# Mutations in a minibinder against a Helicobacter STAS domain-containing protein

Target sequence: MKLQKINENTFNLRGKLKDMSDYSELKSLLEKKRKRGELEVIFNIPNAKEINLYILGYWLKLAKKNNFNFIIYIENSYLYNNFLKLGLHKFLKVINGSME

Starting binder, 70 residues: MSAFEIVLKQLRKSLDGPPEIRKNLSVEELERYLEVAEVVLENETDEKKKKETKDYIDFLKEQIEIKKSQ

Folding the sequences together gives this model.
Amino acid sequence: MKLQKINENTFNLRGKLKDMSDYSELKSLLEKKRKRGELEVIFNIPNAKEINLYILGYWLKLAKKNNFNFIIYIENSYLYNNFLKLGLHKFLKVINGSME
Amino acid sequence: MSAFEIVLKQLRKSLDGPPEIRKNLSVEELERYLEVAEVVLENETDEKKKKETKDYIDFLKEQIEIKKSQ
């Protein structure tokens, strides 16, 4: 995964989101935001076809227990539909497409 | 493939696998799985699958308590 900052609350998550290092990098970013009270976060996911469960669980924890407001743009329709099937859209705002 | 089946398969491998695999899960890792499993339970409509997910959630909670007491 390559984490690319677009602006203060908006990030591209490029490549695959499968490794524990991807989780650790996102955790480091989002823990800093949690401590600063910066709870509005936008992720754009242009490439990934799947996401590891540690990332999903962490996003859900932050949304449910720490009042984070996530908007997640997902280019891959299969991954988007899996978010809907799991019920993740109840806690994370998901959009099929790009940020443009 | 069903998103529920993907979650259960990963949980089973992590919890019901060889002792070496089970010993490597931290409280943090168990908590991440628990967050996903709770959402899956809330969204599941099939009574058999709901029961299976409930049983795994109870098991995860027990394992978390055991590890916190060590």

The site on this STAS domain-containing protein is largely helical. It offers the nonpolar side chains of target L53, L56, L60, L86 and F91, along with tyrosines and lysines. The binder meets it mainly through helix 3, with V7 of helix 1 resting against target L53.

All structures and outcomes here come from computation, not experiment. Each candidate is built on and compared with the working design, the best so far. Residues belong to the binder unless marked as the target's.

## V39I/N43F

Under V39I/N43F, predicted binding is far worse. In helix 3, V39 lies against target L60 and F91, while N43 hydrogen-bonds to target K90 and the backbone of target K85. Both mutations add bulk, and phenylalanine cannot supply those bonds. The candidate has no reliable bound arrangement, and the two effects cannot be separated.

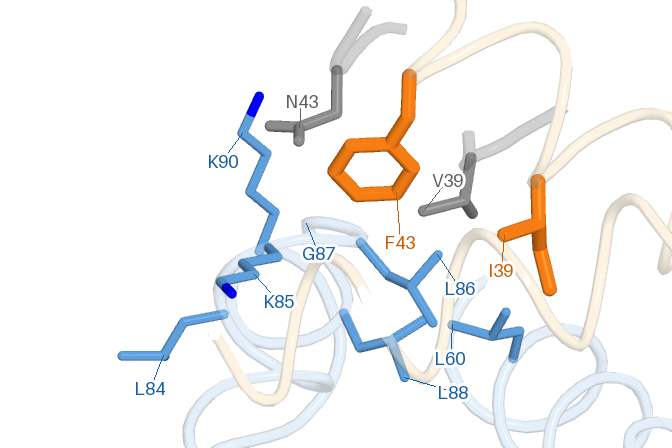
V39I/N43F overlaid on the earlier pose near target L60, K85 and K90, with old side chains gray, new ones orange and target residues blue. In every panel, a dashed line is a polar contact in that particular model; only those that persist from model to model count as bonds in the text.

## V39Y

Predicted affinity for V39Y is severely compromised. The model cannot place this binder with confidence. Valine makes a compact, nonpolar contact with target L60 and F91, where a large ring tipped with a hydroxyl probably does not fit.

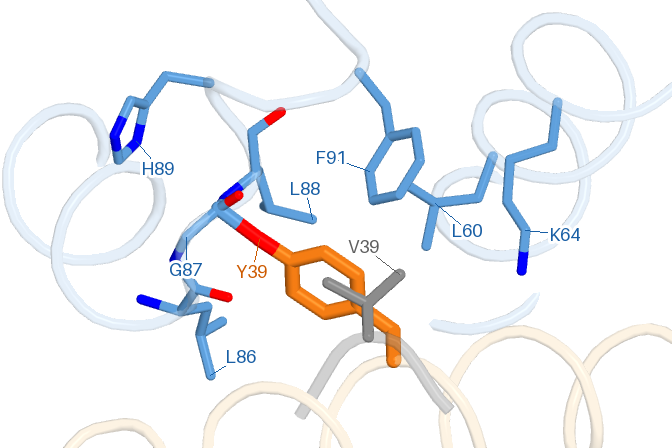
V39Y beside target L60, K64 and F91.

## N43L

The N43L mutant is expected to bind far less avidly than the working design, and no dependable complex emerges. Leucine is close to asparagine in size but lacks its amide, suggesting that the hydrogen bonds to target K85 and K90 matter beyond simple contact with target L86 and G87.

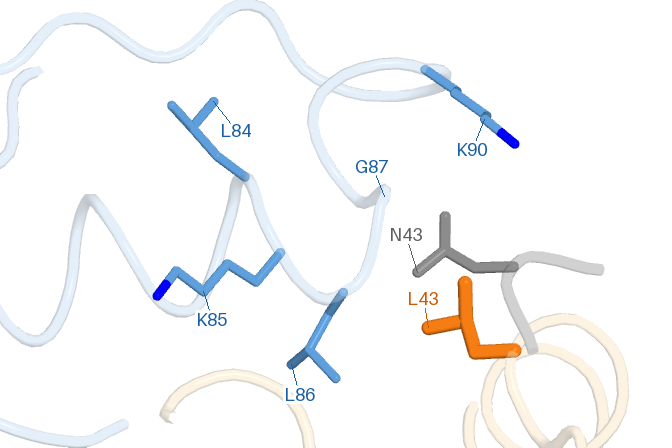
N43L with target K85, L86, G87 and K90.

## V36K

The V36K variant, modelled with the target, appears to be a much weaker binder. V36, in helix 3, sits against target L56. Lysine would probably bury a charge on this nonpolar surface, although the candidate's placement is too uncertain to show it.

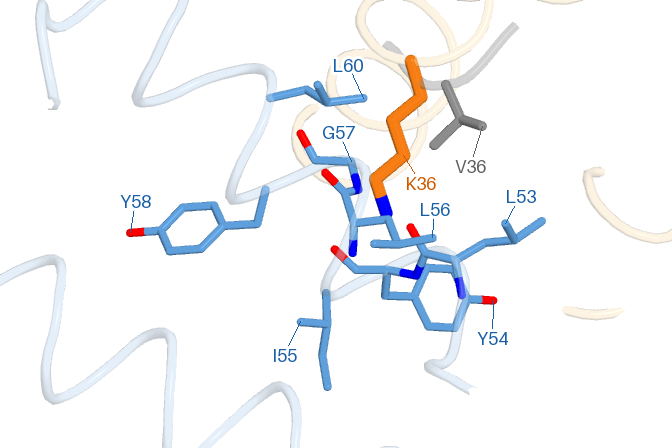
V36K overlaid on the earlier pose near target L53, L56 and G57.

## N43M

Under N43M, computed binding is far worse, with no well-defined complex. Methionine is flexible enough to adapt to many shapes, yet fares as leucine does. The likely common cause is loss of the amide that bonds to target K90 and the target backbone.

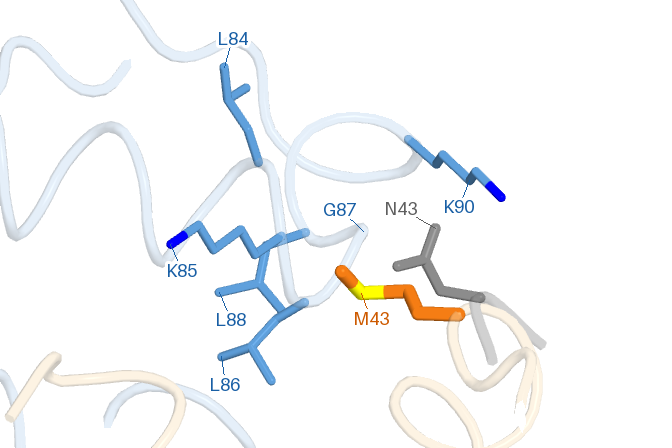
N43M overlaid on the earlier pose near target K85, L86 and K90.

## R32E

Modelled affinity for R32E falls sharply. R32, in helix 3, hydrogen-bonds to target Y23 and lies among target Y23, Y54 and Y58. Arginine's long chain and flat, positive tip suit aromatic rings. The shorter, negative glutamate presumably cannot fill that role, and the model finds no convincing fit.

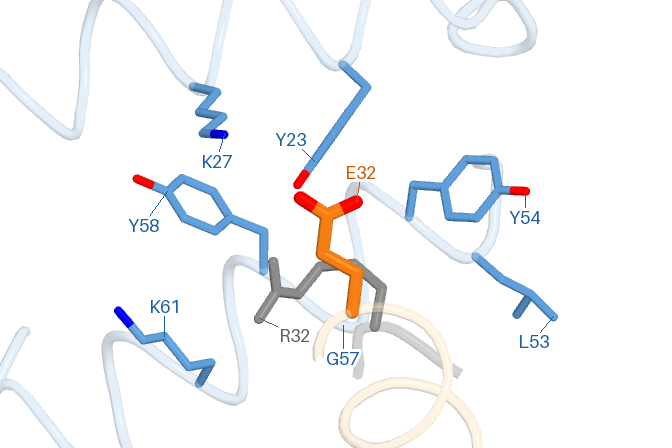
R32E overlaid on the earlier pose among target Y23, Y54 and Y58.

## A3L

The A3L mutant is predicted to bind about as well as the working design. A3, in helix 1, only grazes target N82, whereas leucine reaches target N82 and L86. E28 also settles against target K27. The added contact brings no evident benefit, and alanine stays.

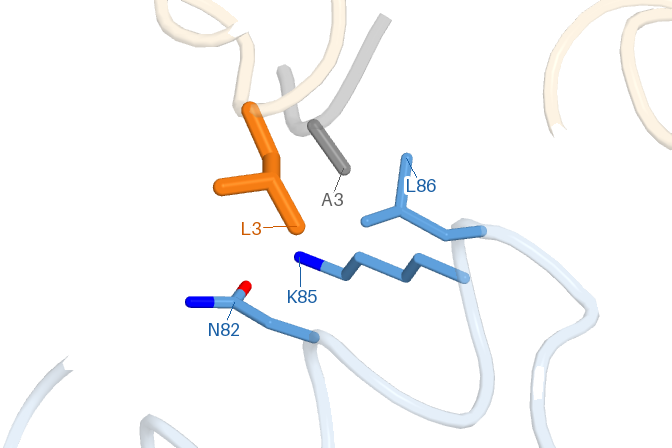
A3L beside target N82, K85 and L86.

## E28D

Modelled in the complex, E28D seems essentially unchanged as a binder. The shorter acid in helix 3 keeps the salt bridge to target K27 and the hydrogen bond to target Y23. Elsewhere, E29 and R32 lose their hydrogen bonds to target tyrosines, while E35 pairs with target K64, A3 meets target N82 and V7 meets target L86. These shifts may cancel out. The starting sequence remains the working design.

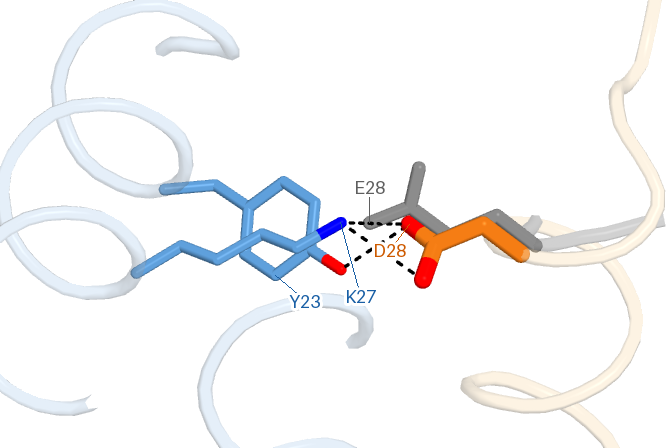
E28D with target Y23 and K27.

## E29Q/Y33F

Under E29Q/Y33F, predicted binding is better, and both helix 3 mutations are carried forward. Q29 stays against target Y54 without the hydrogen bond that E29 makes. F33 keeps the ring's contacts with target L53 and Y54, and V40 now reaches target L86. Shedding a charge and a hydroxyl may make this patch easier to bury, but neither mutation can be credited alone.

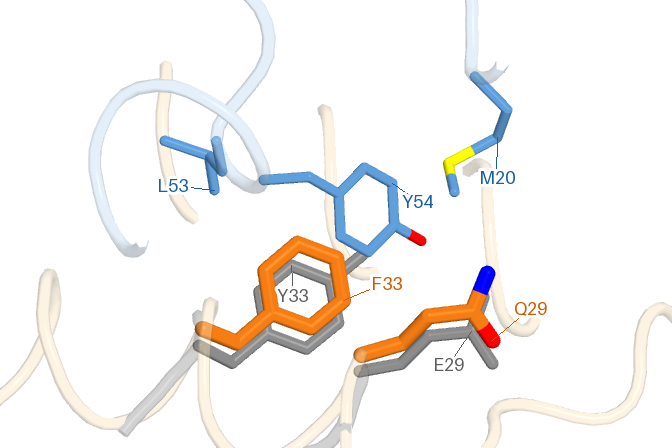
E29Q/Y33F near target M20, L53 and Y54.

## S14T

Predicted affinity for S14T is improved, and the mutation joins the working design. Serine and threonine alike only brush target Y54 from helix 1, so direct contact does not explain the gain. A3 now touches target K85, and the backbone partner of N43 shifts from target K85 to target L86, perhaps reflecting a small change in how the binder sits.

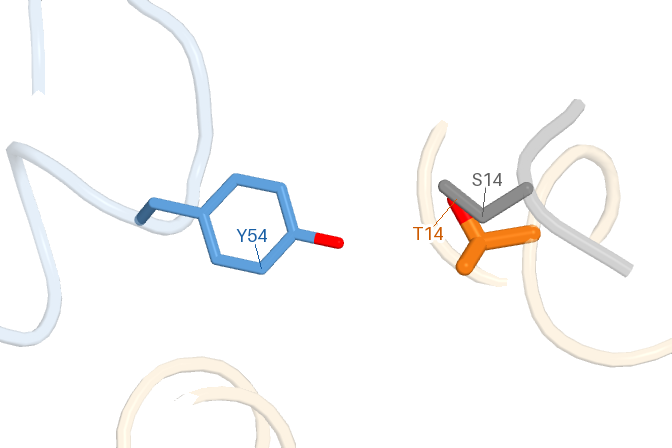
S14T beside target Y54.

## F33R

The F33R mutant is expected to bind much less avidly than the working design, and its position on the target is unresolved. Phenylalanine covers target L53 and Y54 with a nonpolar ring. Arginine probably sacrifices that fit while bringing a charge next to the target leucine.

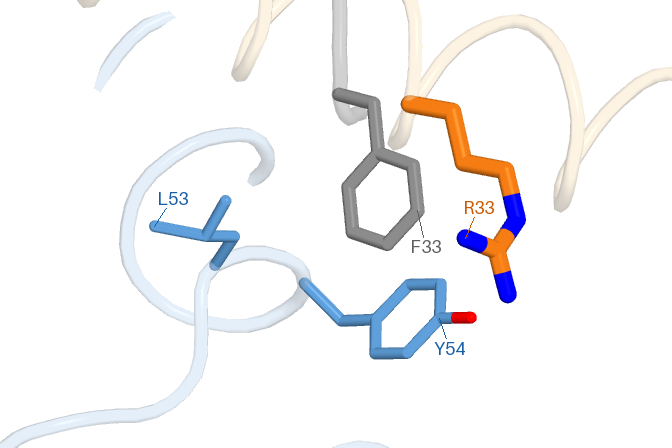
F33R overlaid on the earlier pose near target L53 and Y54.

## V36Q

The modelled V36Q variant looks like a far weaker binder, with no trustworthy bound geometry. In the working design, V36 touches both target L53 and L56. Glutamine is neutral yet suffers as lysine does, which suggests that extra length or polarity is enough to disrupt this spot.

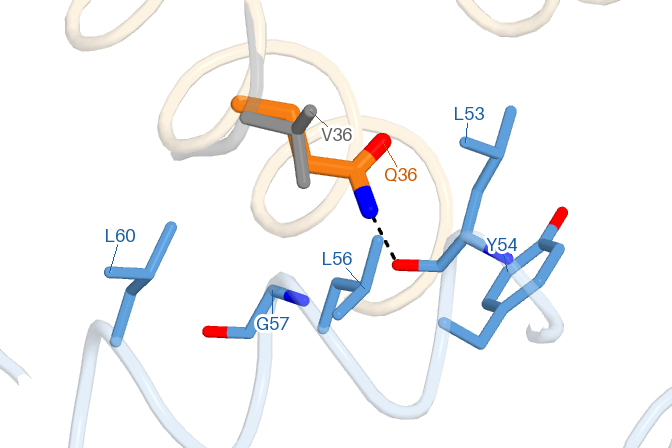
V36Q among target L53, L56, G57 and L60.

## I6V/R32Y

Under I6V/R32Y, computed binding is far worse, and the complex is poorly defined. I6, in helix 1, makes only glancing contact with target N82. R32 spans target Y23, Y54, G57 and Y58 and hydrogen-bonds to the first. Losing arginine is the likelier cause, in keeping with R32E, but I6V may contribute.

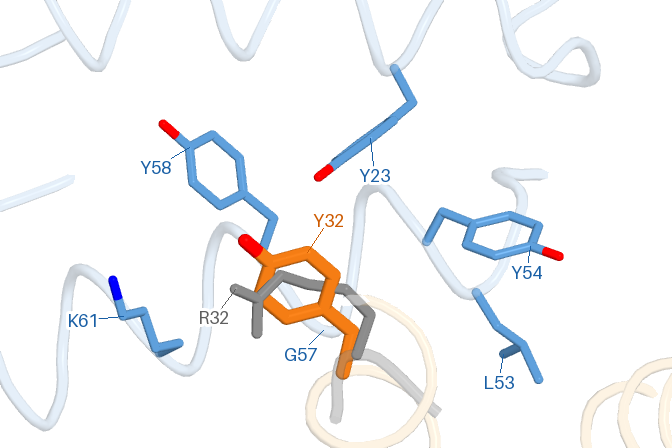
R32Y with target Y23, Y54, G57 and Y58.

## K49Q

Predicted affinity for K49Q is greatly improved, and the mutation is kept. Neither residue at this helix 4 position makes lasting contact with the target, and the only contact change is loss of the hydrogen bond from E28 to target Y23. The contacts therefore do not explain the result. Removing a positive charge might ease long-range repulsion from the lysine-rich site.

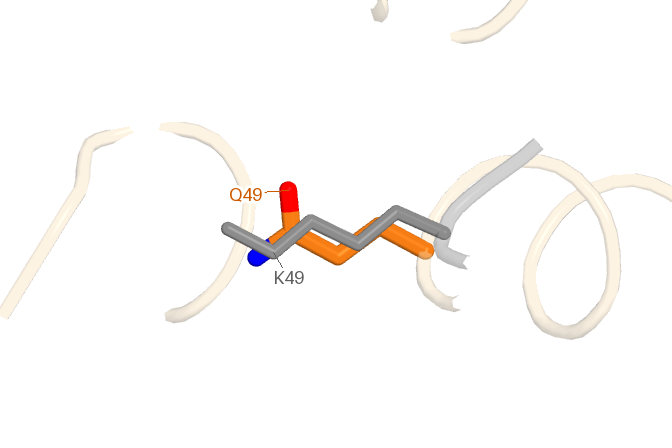
K49Q, with no target residue close enough to draw.

## Q10N

The Q10N mutant is predicted to bind far less avidly than the working design. From helix 1, Q10 hydrogen-bonds to the backbone of target I51 and L53 and rests against the latter. Asparagine has the same amide on a chain one carbon shorter, and apparently cannot reach: both bonds vanish and it scarcely meets target L53.

I6, V36 and V40 also lose contact with target Y78, L53 and L86, respectively. A restored bond from E28 to target Y23 and contact between N43 and target G87 do not compensate.

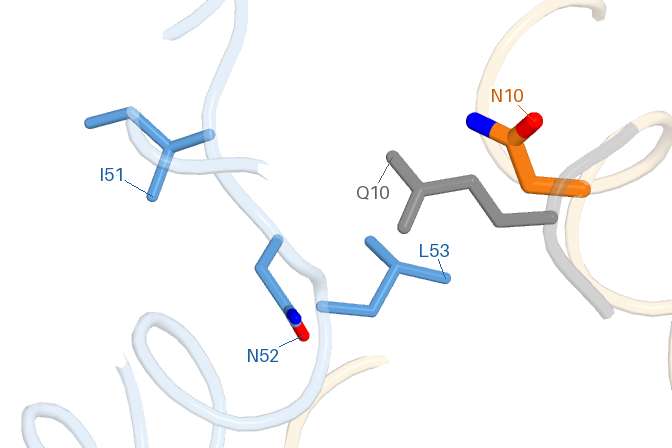
Q10N beside target I51, N52 and L53.

## F33V

The F33V variant, modelled with the target, seems a weaker binder, so F33 stays. Valine still touches target L53 and Y54, but probably covers them less fully than a ring does. V7 also loses contact with target L53, while E28 regains its hydrogen bond to target Y23.

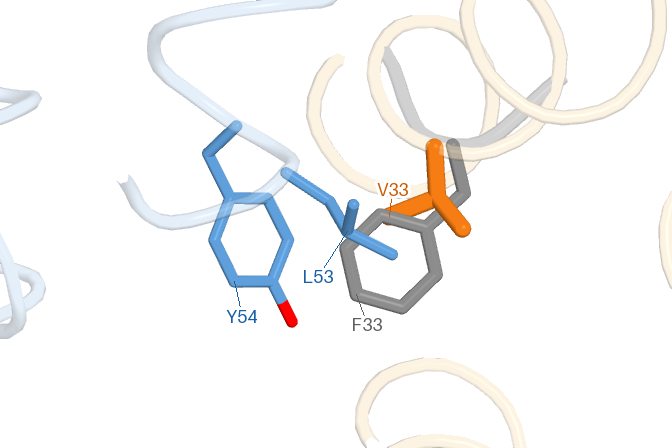
F33V with target L53 and Y54.

## E29Q/Y33F, S14T and K49Q together

The best design overall carries S14T/E29Q/Y33F/K49Q. It has a confidently modelled interface and is predicted to bind far better than the starting binder.

Final sequence: MSAFEIVLKQLRKTLDGPPEIRKNLSVEQLERFLEVAEVVLENETDEKQKKETKDYIDFLKEQIEIKKSQ

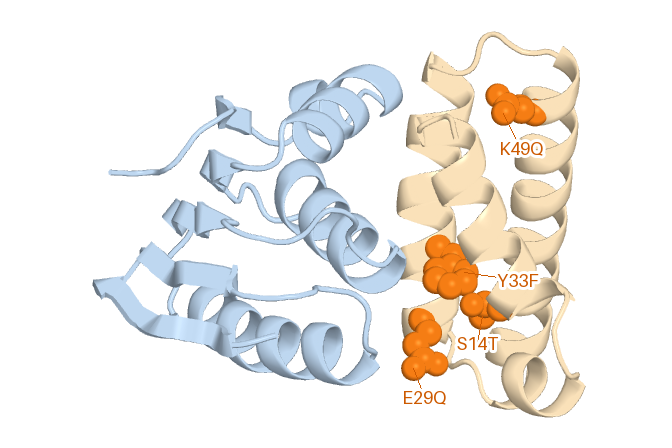
The whole final complex, with the target pale blue, the binder pale orange and the S14T/E29Q/Y33F/K49Q side chains as orange spheres.

## What this target wants from a binder

The predictions favor a close-fitting nonpolar core on helix 3: an aromatic ring at 33 against target L53 and Y54, valine at 36 against target L53 and L56, and valine at 39 against target L60 and F91. F4, V7, L11 and V40 add cover over target L53 or L86, though these positions are untested.

Around that core, they favor polar side chains with the reach to meet specific partners. Glutamine at 10 bonds to the target backbone, arginine at 32 lies among the target tyrosines, and asparagine at 43 bonds to target K90 and the nearby backbone. They also favor Q29 together with F33, as well as T14 and Q49, whose benefits direct contact does not explain. Leucine at 3 and aspartate at 28 are tolerated without gain.

The predictions argue against long polar side chains at 36, a bulky ring at 39, arginine or valine at 33, charge reversal at 32, a shorter amide at 10, and nonpolar replacements at 43.